# A nanobody against a NERD domain-containing protein

The surface covered by this nanobody was one face of a helix, mixing hydrophobic and charged side chains, together with a neighbouring strand and loops. It belonged to a NERD domain-containing protein from Nonomuraea, of which the sequence here may be a single domain. Every structure and outcome that follows was predicted by computer, and none was measured in the laboratory.

Target: MDHLVIGPGGVVLVDSKRWHRNSSIRGHGGRLWIGRRPADSLVQATVFEAARVGEVLRAAGWKVPVMPVVAVHGAKLPRWGALTVSGVTMLRADRLCGWIRRHPPQLSSEQVASISTAAERVFPPYSAVE

Starting nanobody: QVQLQESGGGLVAAGGSLRLSCAASGNTANIYTMGWYRQAPGKERELVASITLLGTTKYADSVKGRFTISRDNAKNTVYLAMASLKPEDTAVYYCAAKLFNWFTYSDLTLSTVDYWGQGTQVTVSS

Residues were numbered sequentially along each chain, without an antibody numbering scheme. Of the nanobody's three binding loops, CDR1 and CDR2 lay mainly against the helix, while CDR3 reached across to the strand. Each design was built from the best one so far, the parent, and compared with it.

## CDR3 and the helix face under CDR2

We began in CDR3 with aspartate 114 to alanine, and predicted affinity was lower. Asp114 had no steady contact with the target, yet without it the complex could not be modelled confidently. It may have supported the loop's shape, but the contacts offered no explanation.

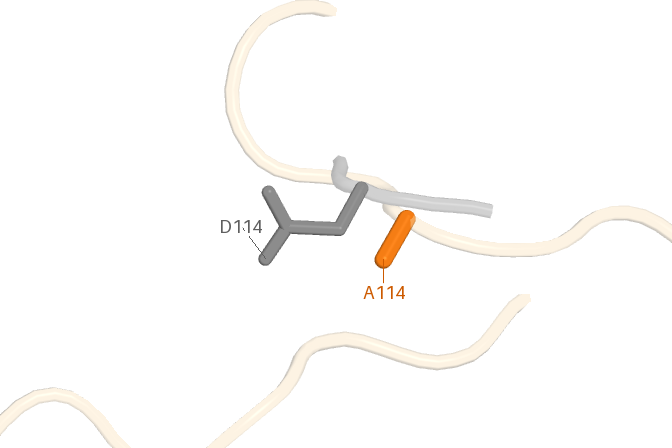
Aspartate 114 to alanine, with no target residue near enough to draw; close-ups show the old side chain in gray, the new in orange and target residues in blue. In every panel, a dashed line is a polar contact in that particular model; the text follows the consensus of the predictions, so the two can differ.

In CDR2, leucine 53 to valine left predicted affinity about the same. Leucine had rested against the target's Gln44, Val47 and Phe48, whereas the shorter valine only grazed Phe48 and Ala51. The binder's Tyr105 gained the target's Val66, and its Phe103 lost Pro65. The parent stayed.

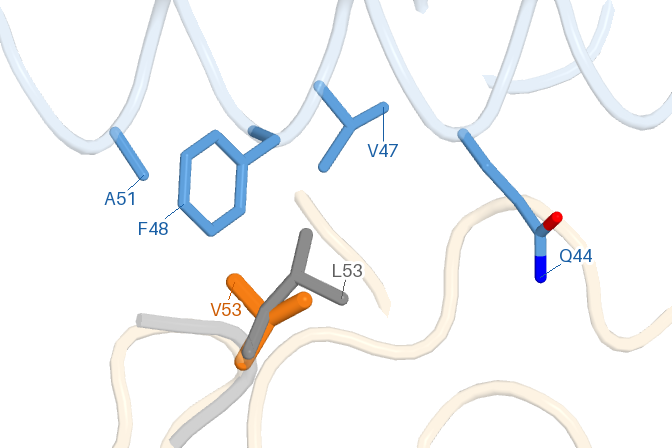
Leucine 53 to valine, with the target's Gln44, Val47, Phe48 and Ala51.

Leucine 53 to isoleucine gave higher predicted affinity. Of leucine's three target partners, isoleucine kept only Phe48, so added contact was not the reason. Perhaps a side chain as large as leucine, but branched nearer the backbone, sat better against that ring. This design became the parent.

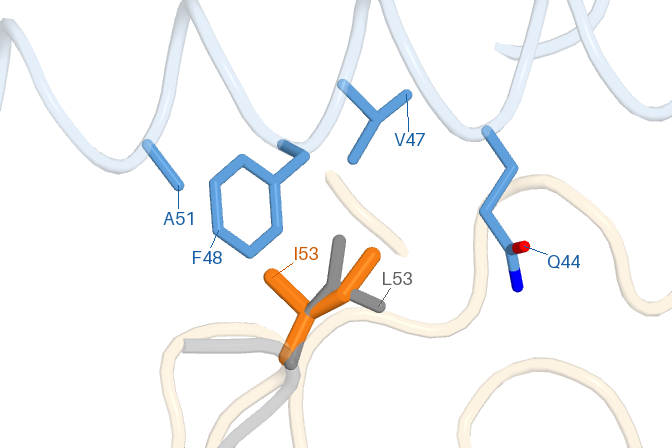
Leucine 53 to isoleucine beside target residues Gln44, Val47, Phe48 and Ala51.

With phenylalanine 100 to leucine, in CDR3, predicted affinity was far lower. The ring had spanned the target's Val47, Ala50 and Pro68, and leucine reached only Val47. The binder's Ala29, Trp102 and Tyr105 each lost a contact too, although Tyr105 gained the target's Lys63. This hydrophobic patch between helix and strand seemed to need a broad ring.

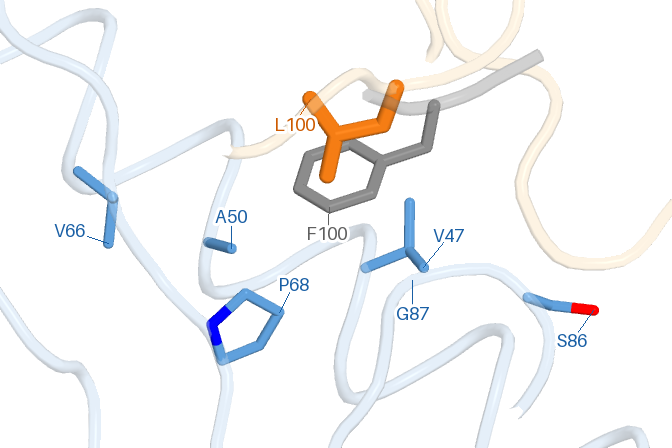
Phenylalanine 100 to leucine among the target's Val47, Ala50, Val66, Pro68, Ser86 and Gly87.

The next design combined asparagine 30 to tyrosine, isoleucine 53 to methionine and leucine 54 to glutamine, and its predicted affinity was much lower. In the parent, Asn30 in CDR1 had hydrogen-bonded to the backbone of the target's Ser86, Ile53 had met Phe48, and Leu54 had covered Phe48, Ala51, Arg52 and Glu55. No reliable arrangement emerged, and no single substitution could be blamed.

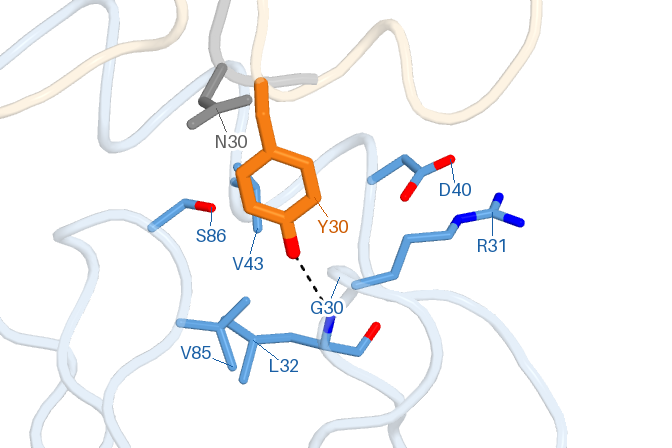
Asparagine 30 to tyrosine, with target residues including Asp40, Val43, Val85 and Ser86.

## The middle of CDR3

Serine 106 to aspartate made no real difference to predicted affinity. Neither side chain touched the target steadily, so the new charge had no partner. Elsewhere, the binder's Asn30 lost its hydrogen bond to the target's Ser86, and Tyr105 lost contact with the target's Gly54. The substitution was not kept.

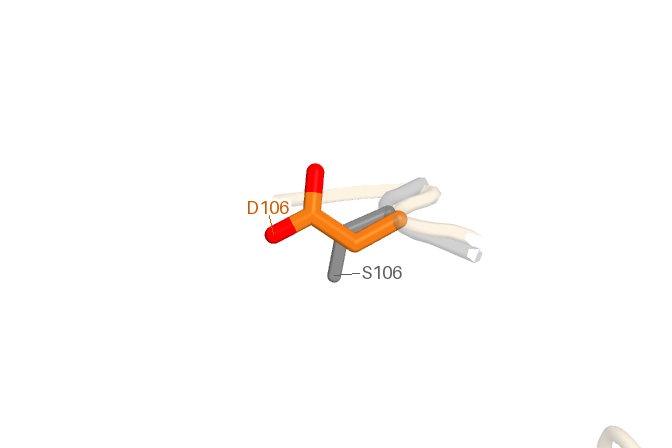
Serine 106 to aspartate, with no target residue close enough to be drawn.

Predicted affinity was also essentially unchanged by phenylalanine 103 to tyrosine. Either ring just brushed the target's Pro65, and the added hydroxyl found no hydrogen bond with the target. We stayed with the parent.

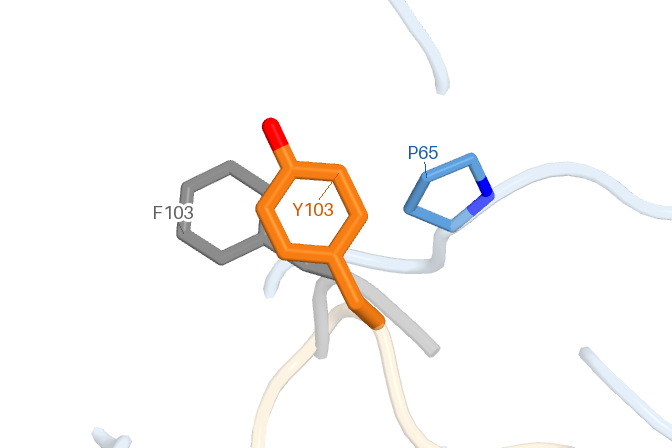
Phenylalanine 103 to tyrosine next to the target's Pro65.

Together, leucine 54 to tyrosine, tryptophan 102 to methionine and phenylalanine 103 to methionine lowered predicted affinity sharply. Trp102 had lain along the target's Pro65, Met67 and Pro68, with Phe103 at the margin and Leu54 on the helix. The new complex could not be placed with confidence. Losing the flat tryptophan surface or crowding the helix with tyrosine were both plausible causes.

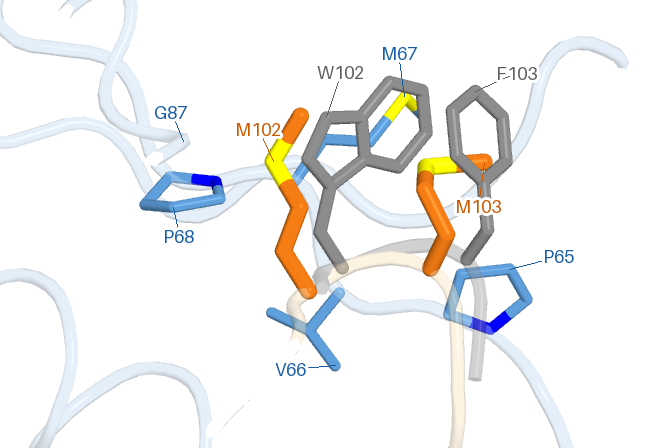
Tryptophan 102 and phenylalanine 103, each to methionine, with the target's Pro65, Val66, Met67, Pro68 and Gly87.

## CDR1 and the start of the helix

For alanine 29 to leucine, asparagine 30 to aspartate and phenylalanine 103 to tyrosine, predicted affinity was far lower. Ala29 had nestled against the target's Asp40 and Val43, and Asn30 against Ser86, but now the binding geometry was uncertain. Since Tyr103 had been tolerated alone, suspicion fell on CDR1, which had acquired both bulk and a negative charge.

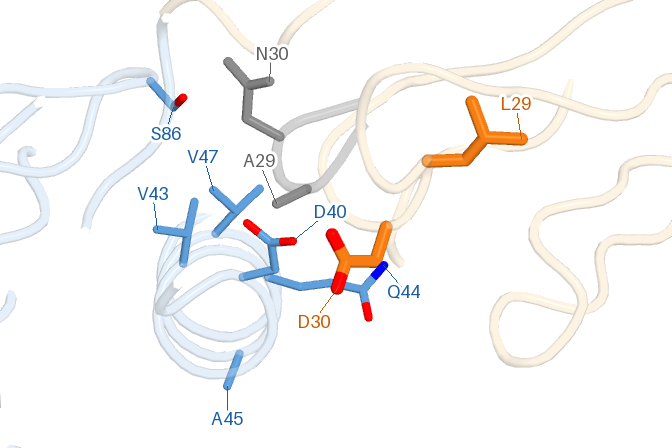
Alanine 29 to leucine and asparagine 30 to aspartate, laid onto the parent's pose, with target residues including Asp40, Val43, Gln44 and Ser86.

Alanine 29 to leucine by itself also gave much lower predicted affinity. Again no dependable complex was found, which suggested that the space beside the target's Asp40 and Val43 admitted a methyl group but not leucine. This substitution could have accounted for the previous result, leaving the effect of the binder's Asp30 unknown.

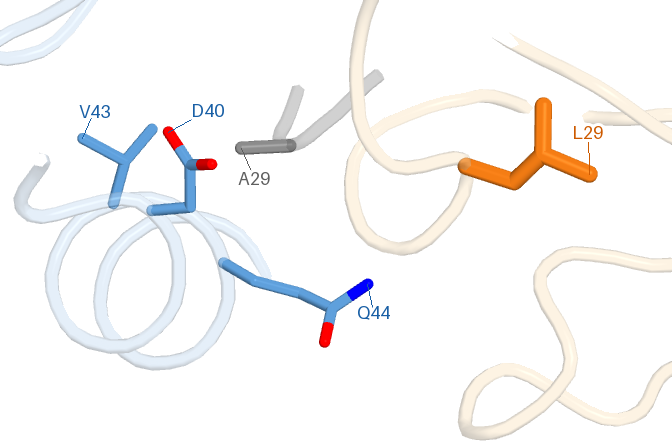
Alanine 29 to leucine, laid onto the parent's pose near the target's Asp40, Val43 and Gln44.

## Along the helix to the target's Glu55 and Arg58

Predicted affinity fell a long way with isoleucine 53 to valine, phenylalanine 103 to isoleucine and tyrosine 105 to lysine. Tyr105 had contacted the target's Gly54, Arg58, Val64, Pro65 and Val66, hydrogen-bonding to the Val66 backbone. The design could not be positioned reliably. Lysine may have been repelled by Arg58, though the changes facing the target's Phe48 and Pro65 could have contributed.

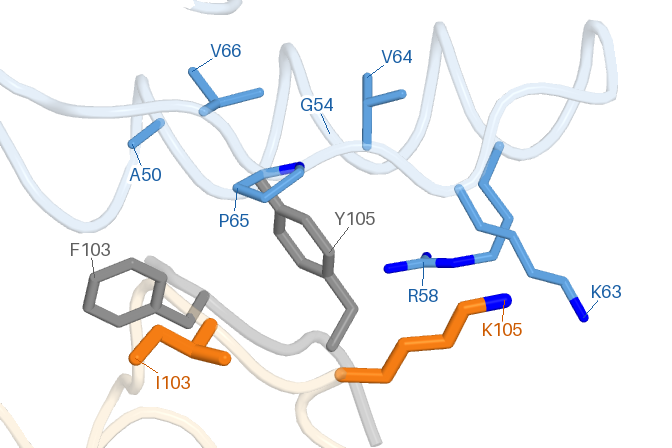
Tyrosine 105 to lysine and phenylalanine 103 to isoleucine, laid onto the parent's pose, with target residues including Gly54, Arg58, Pro65 and Val66.

Leucine 54 to valine raised predicted affinity. Valine kept all of leucine's target partners: Phe48, Ala51, Arg52 and Glu55. The binder's Tyr32 and Thr52 gained hydrogen bonds to Glu55, while Asn30 lost its bond to the target's Ser86. The smaller side chain may have let those hydroxyls approach the glutamate. Val54 joined Ile53 in the new parent.

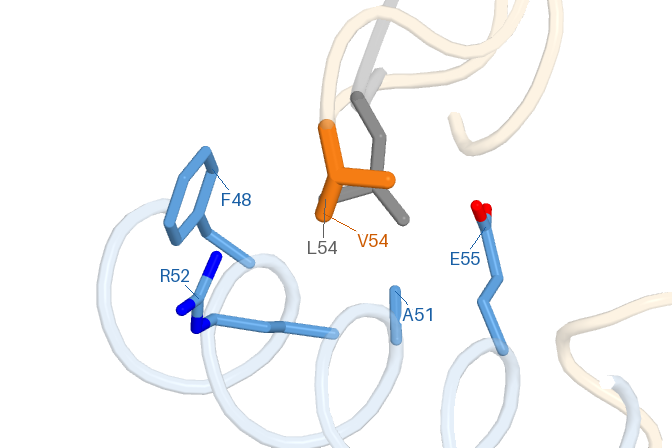
Leucine 54 to valine against the target's Phe48, Ala51, Arg52 and Glu55.

After aspartate 107 to proline, in CDR3, predicted affinity was about level. Neither residue made a lasting contact with the target, and the loop apparently tolerated both the lost charge and the stiffer backbone. Proline was not carried forward.

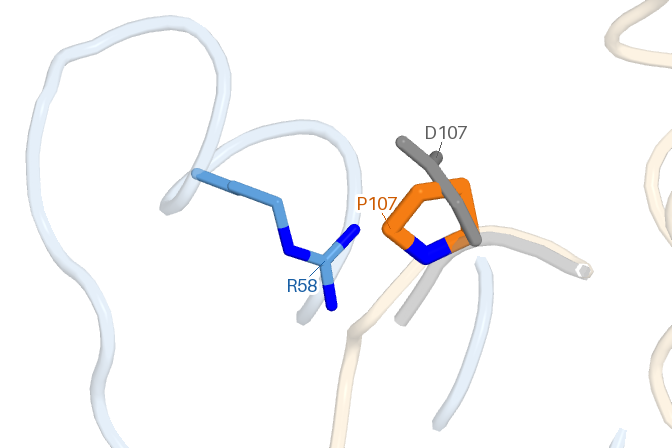
Aspartate 107 to proline, with the target's Arg58.

Tyrosine 32 to leucine, phenylalanine 100 to tyrosine and serine 106 to aspartate together left predicted affinity much as it was. Leu32 could not hydrogen-bond to the target's Glu55 and scarcely reached Ala51. Tyr100 kept the ring's contacts and added a hydrogen bond to the target's Val66 backbone. Asp106 formed a salt bridge with the target's Arg58 but sat near the like-charged Glu55, and the binder's Tyr105 lost Arg58. Gains and losses may have cancelled, and the parent stood.

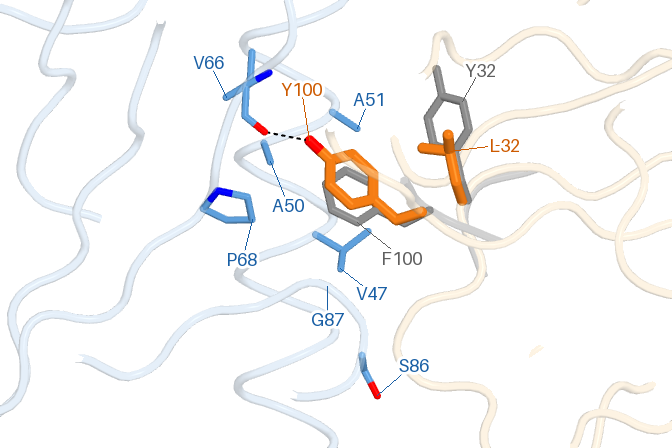
Phenylalanine 100 to tyrosine and tyrosine 32 to leucine, with target residues including Val47, Ala50, Ala51, Val66 and Pro68.

Isoleucine 53 to leucine restored the starting residue, and predicted affinity was lower. Leucine touched the target's Val47 as well as Phe48, but the binder's framework residue Asn73 lost its backbone hydrogen bond to the target's Gln44. Isoleucine had now outranked leucine in two backgrounds despite touching fewer residues, and it remained.

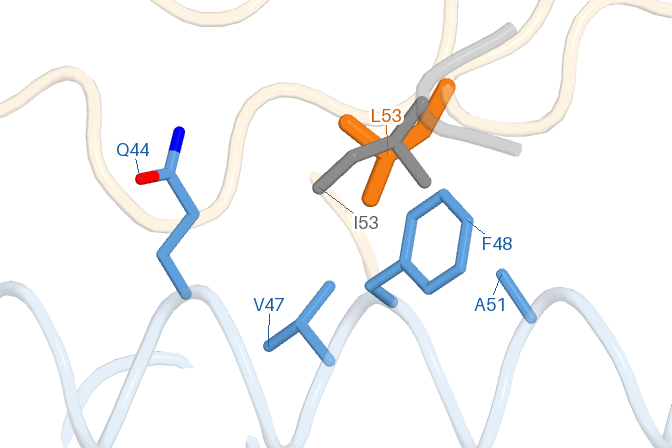
Isoleucine 53 to leucine beside the target's Gln44, Val47, Phe48 and Ala51.

Phenylalanine 103 to tyrosine, tyrosine 105 to phenylalanine and serine 106 to aspartate yielded higher predicted affinity. Position 103, previously without steady contact, now rested on the target's Pro65. Where Tyr105 had met only the target's Arg58 in this parent, Phe105 also reached Gly54 and Val66, and its backbone hydrogen-bonded to Arg58. Asp106 only skimmed that arginine.

The binder's Phe100 also gained the target's Gly87, and Trp102 formed a backbone-to-backbone hydrogen bond with Val66. Tyr103 and Asp106 had each been neutral in an earlier parent, which hinted at Phe105, but it was never tested alone. All three were carried forward.

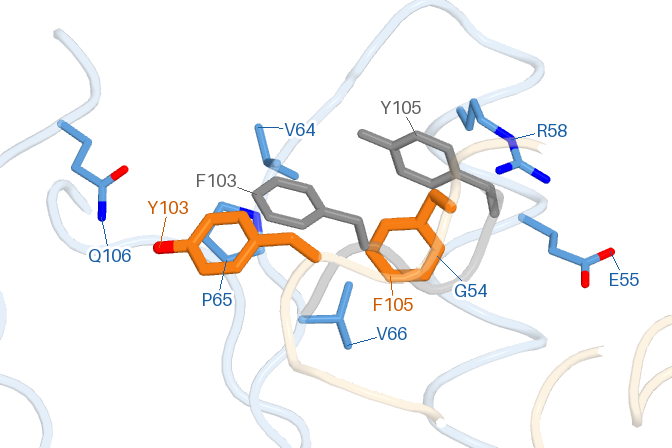
Tyrosine 105 to phenylalanine and phenylalanine 103 to tyrosine, with target residues including Gly54, Arg58, Pro65 and Val66.

With valine 54 to isoleucine, tyrosine 103 to valine and phenylalanine 105 to leucine, predicted affinity was far lower. Ile54 kept valine's partners, but the binder's Tyr32 and Thr52 lost their hydrogen bonds to the target's Glu55. Val103 hardly reached the target's Pro65, and Leu105 retained only a glancing contact with Arg58. Extra bulk on the helix and the loss of two rings could each have mattered.

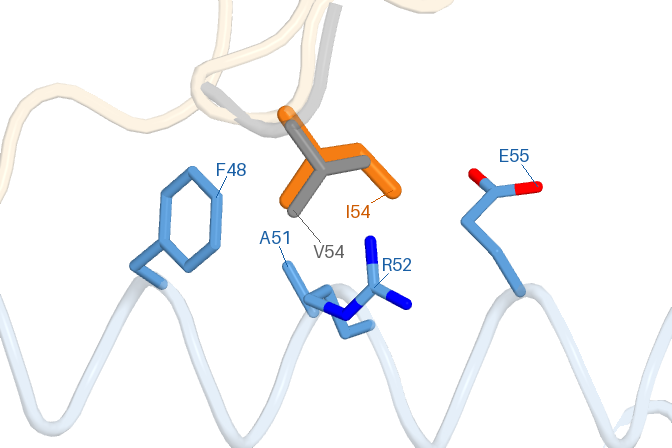
Valine 54 to isoleucine, with the target's Phe48, Ala51, Arg52 and Glu55.

## The whole interface

The best design carried Ile53, Val54, Tyr103, Phe105 and Asp106. Its predicted affinity was far higher than the starting nanobody's, and its interface was modelled with confidence.

Final nanobody: QVQLQESGGGLVAAGGSLRLSCAASGNTANIYTMGWYRQAPGKERELVASITIVGTTKYADSVKGRFTISRDNAKNTVYLAMASLKPEDTAVYYCAAKLFNWYTFDDLTLSTVDYWGQGTQVTVSS

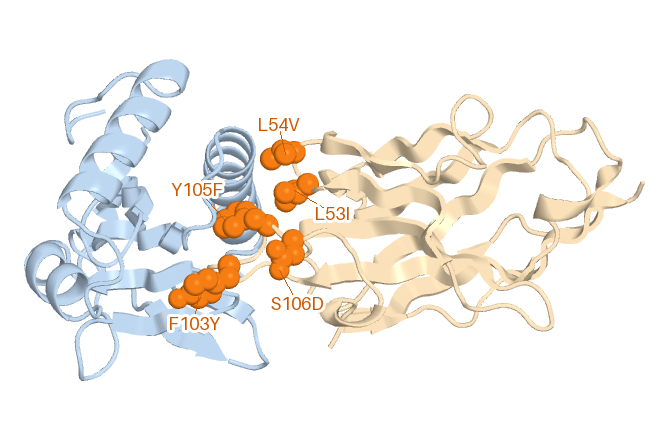
The final complex, with the target in pale blue, the binder in pale orange and side chains that differ from the start as orange spheres.

Along the helix, the predictions favored compact side chains on the binder: alanine at 29 against the target's Asp40 and Val43, isoleucine at 53 against Phe48, and valine at 54. Around the target's Glu55, the final model placed hydrogen-bonding hydroxyls from the binder's Tyr32, Thr52 and Thr56.

Toward the strand, they favored aromatic rings. The clearest case was binder position 100, over the target's Val47, Ala50 and Pro68. The binder's Trp102 along Met67, Tyr103 on Pro65 and Phe105 between Arg58 and Val66 completed that surface, though the case for rings there came from combined substitutions. Binder positions 106 and 107 tolerated the changes tried.

The predictions argued against leucine at binder positions 29, 53 and 100, against replacing several CDR3 rings with non-aromatic side chains, and against changing the binder's Asp114 to alanine, even though it made no steady contact with the target.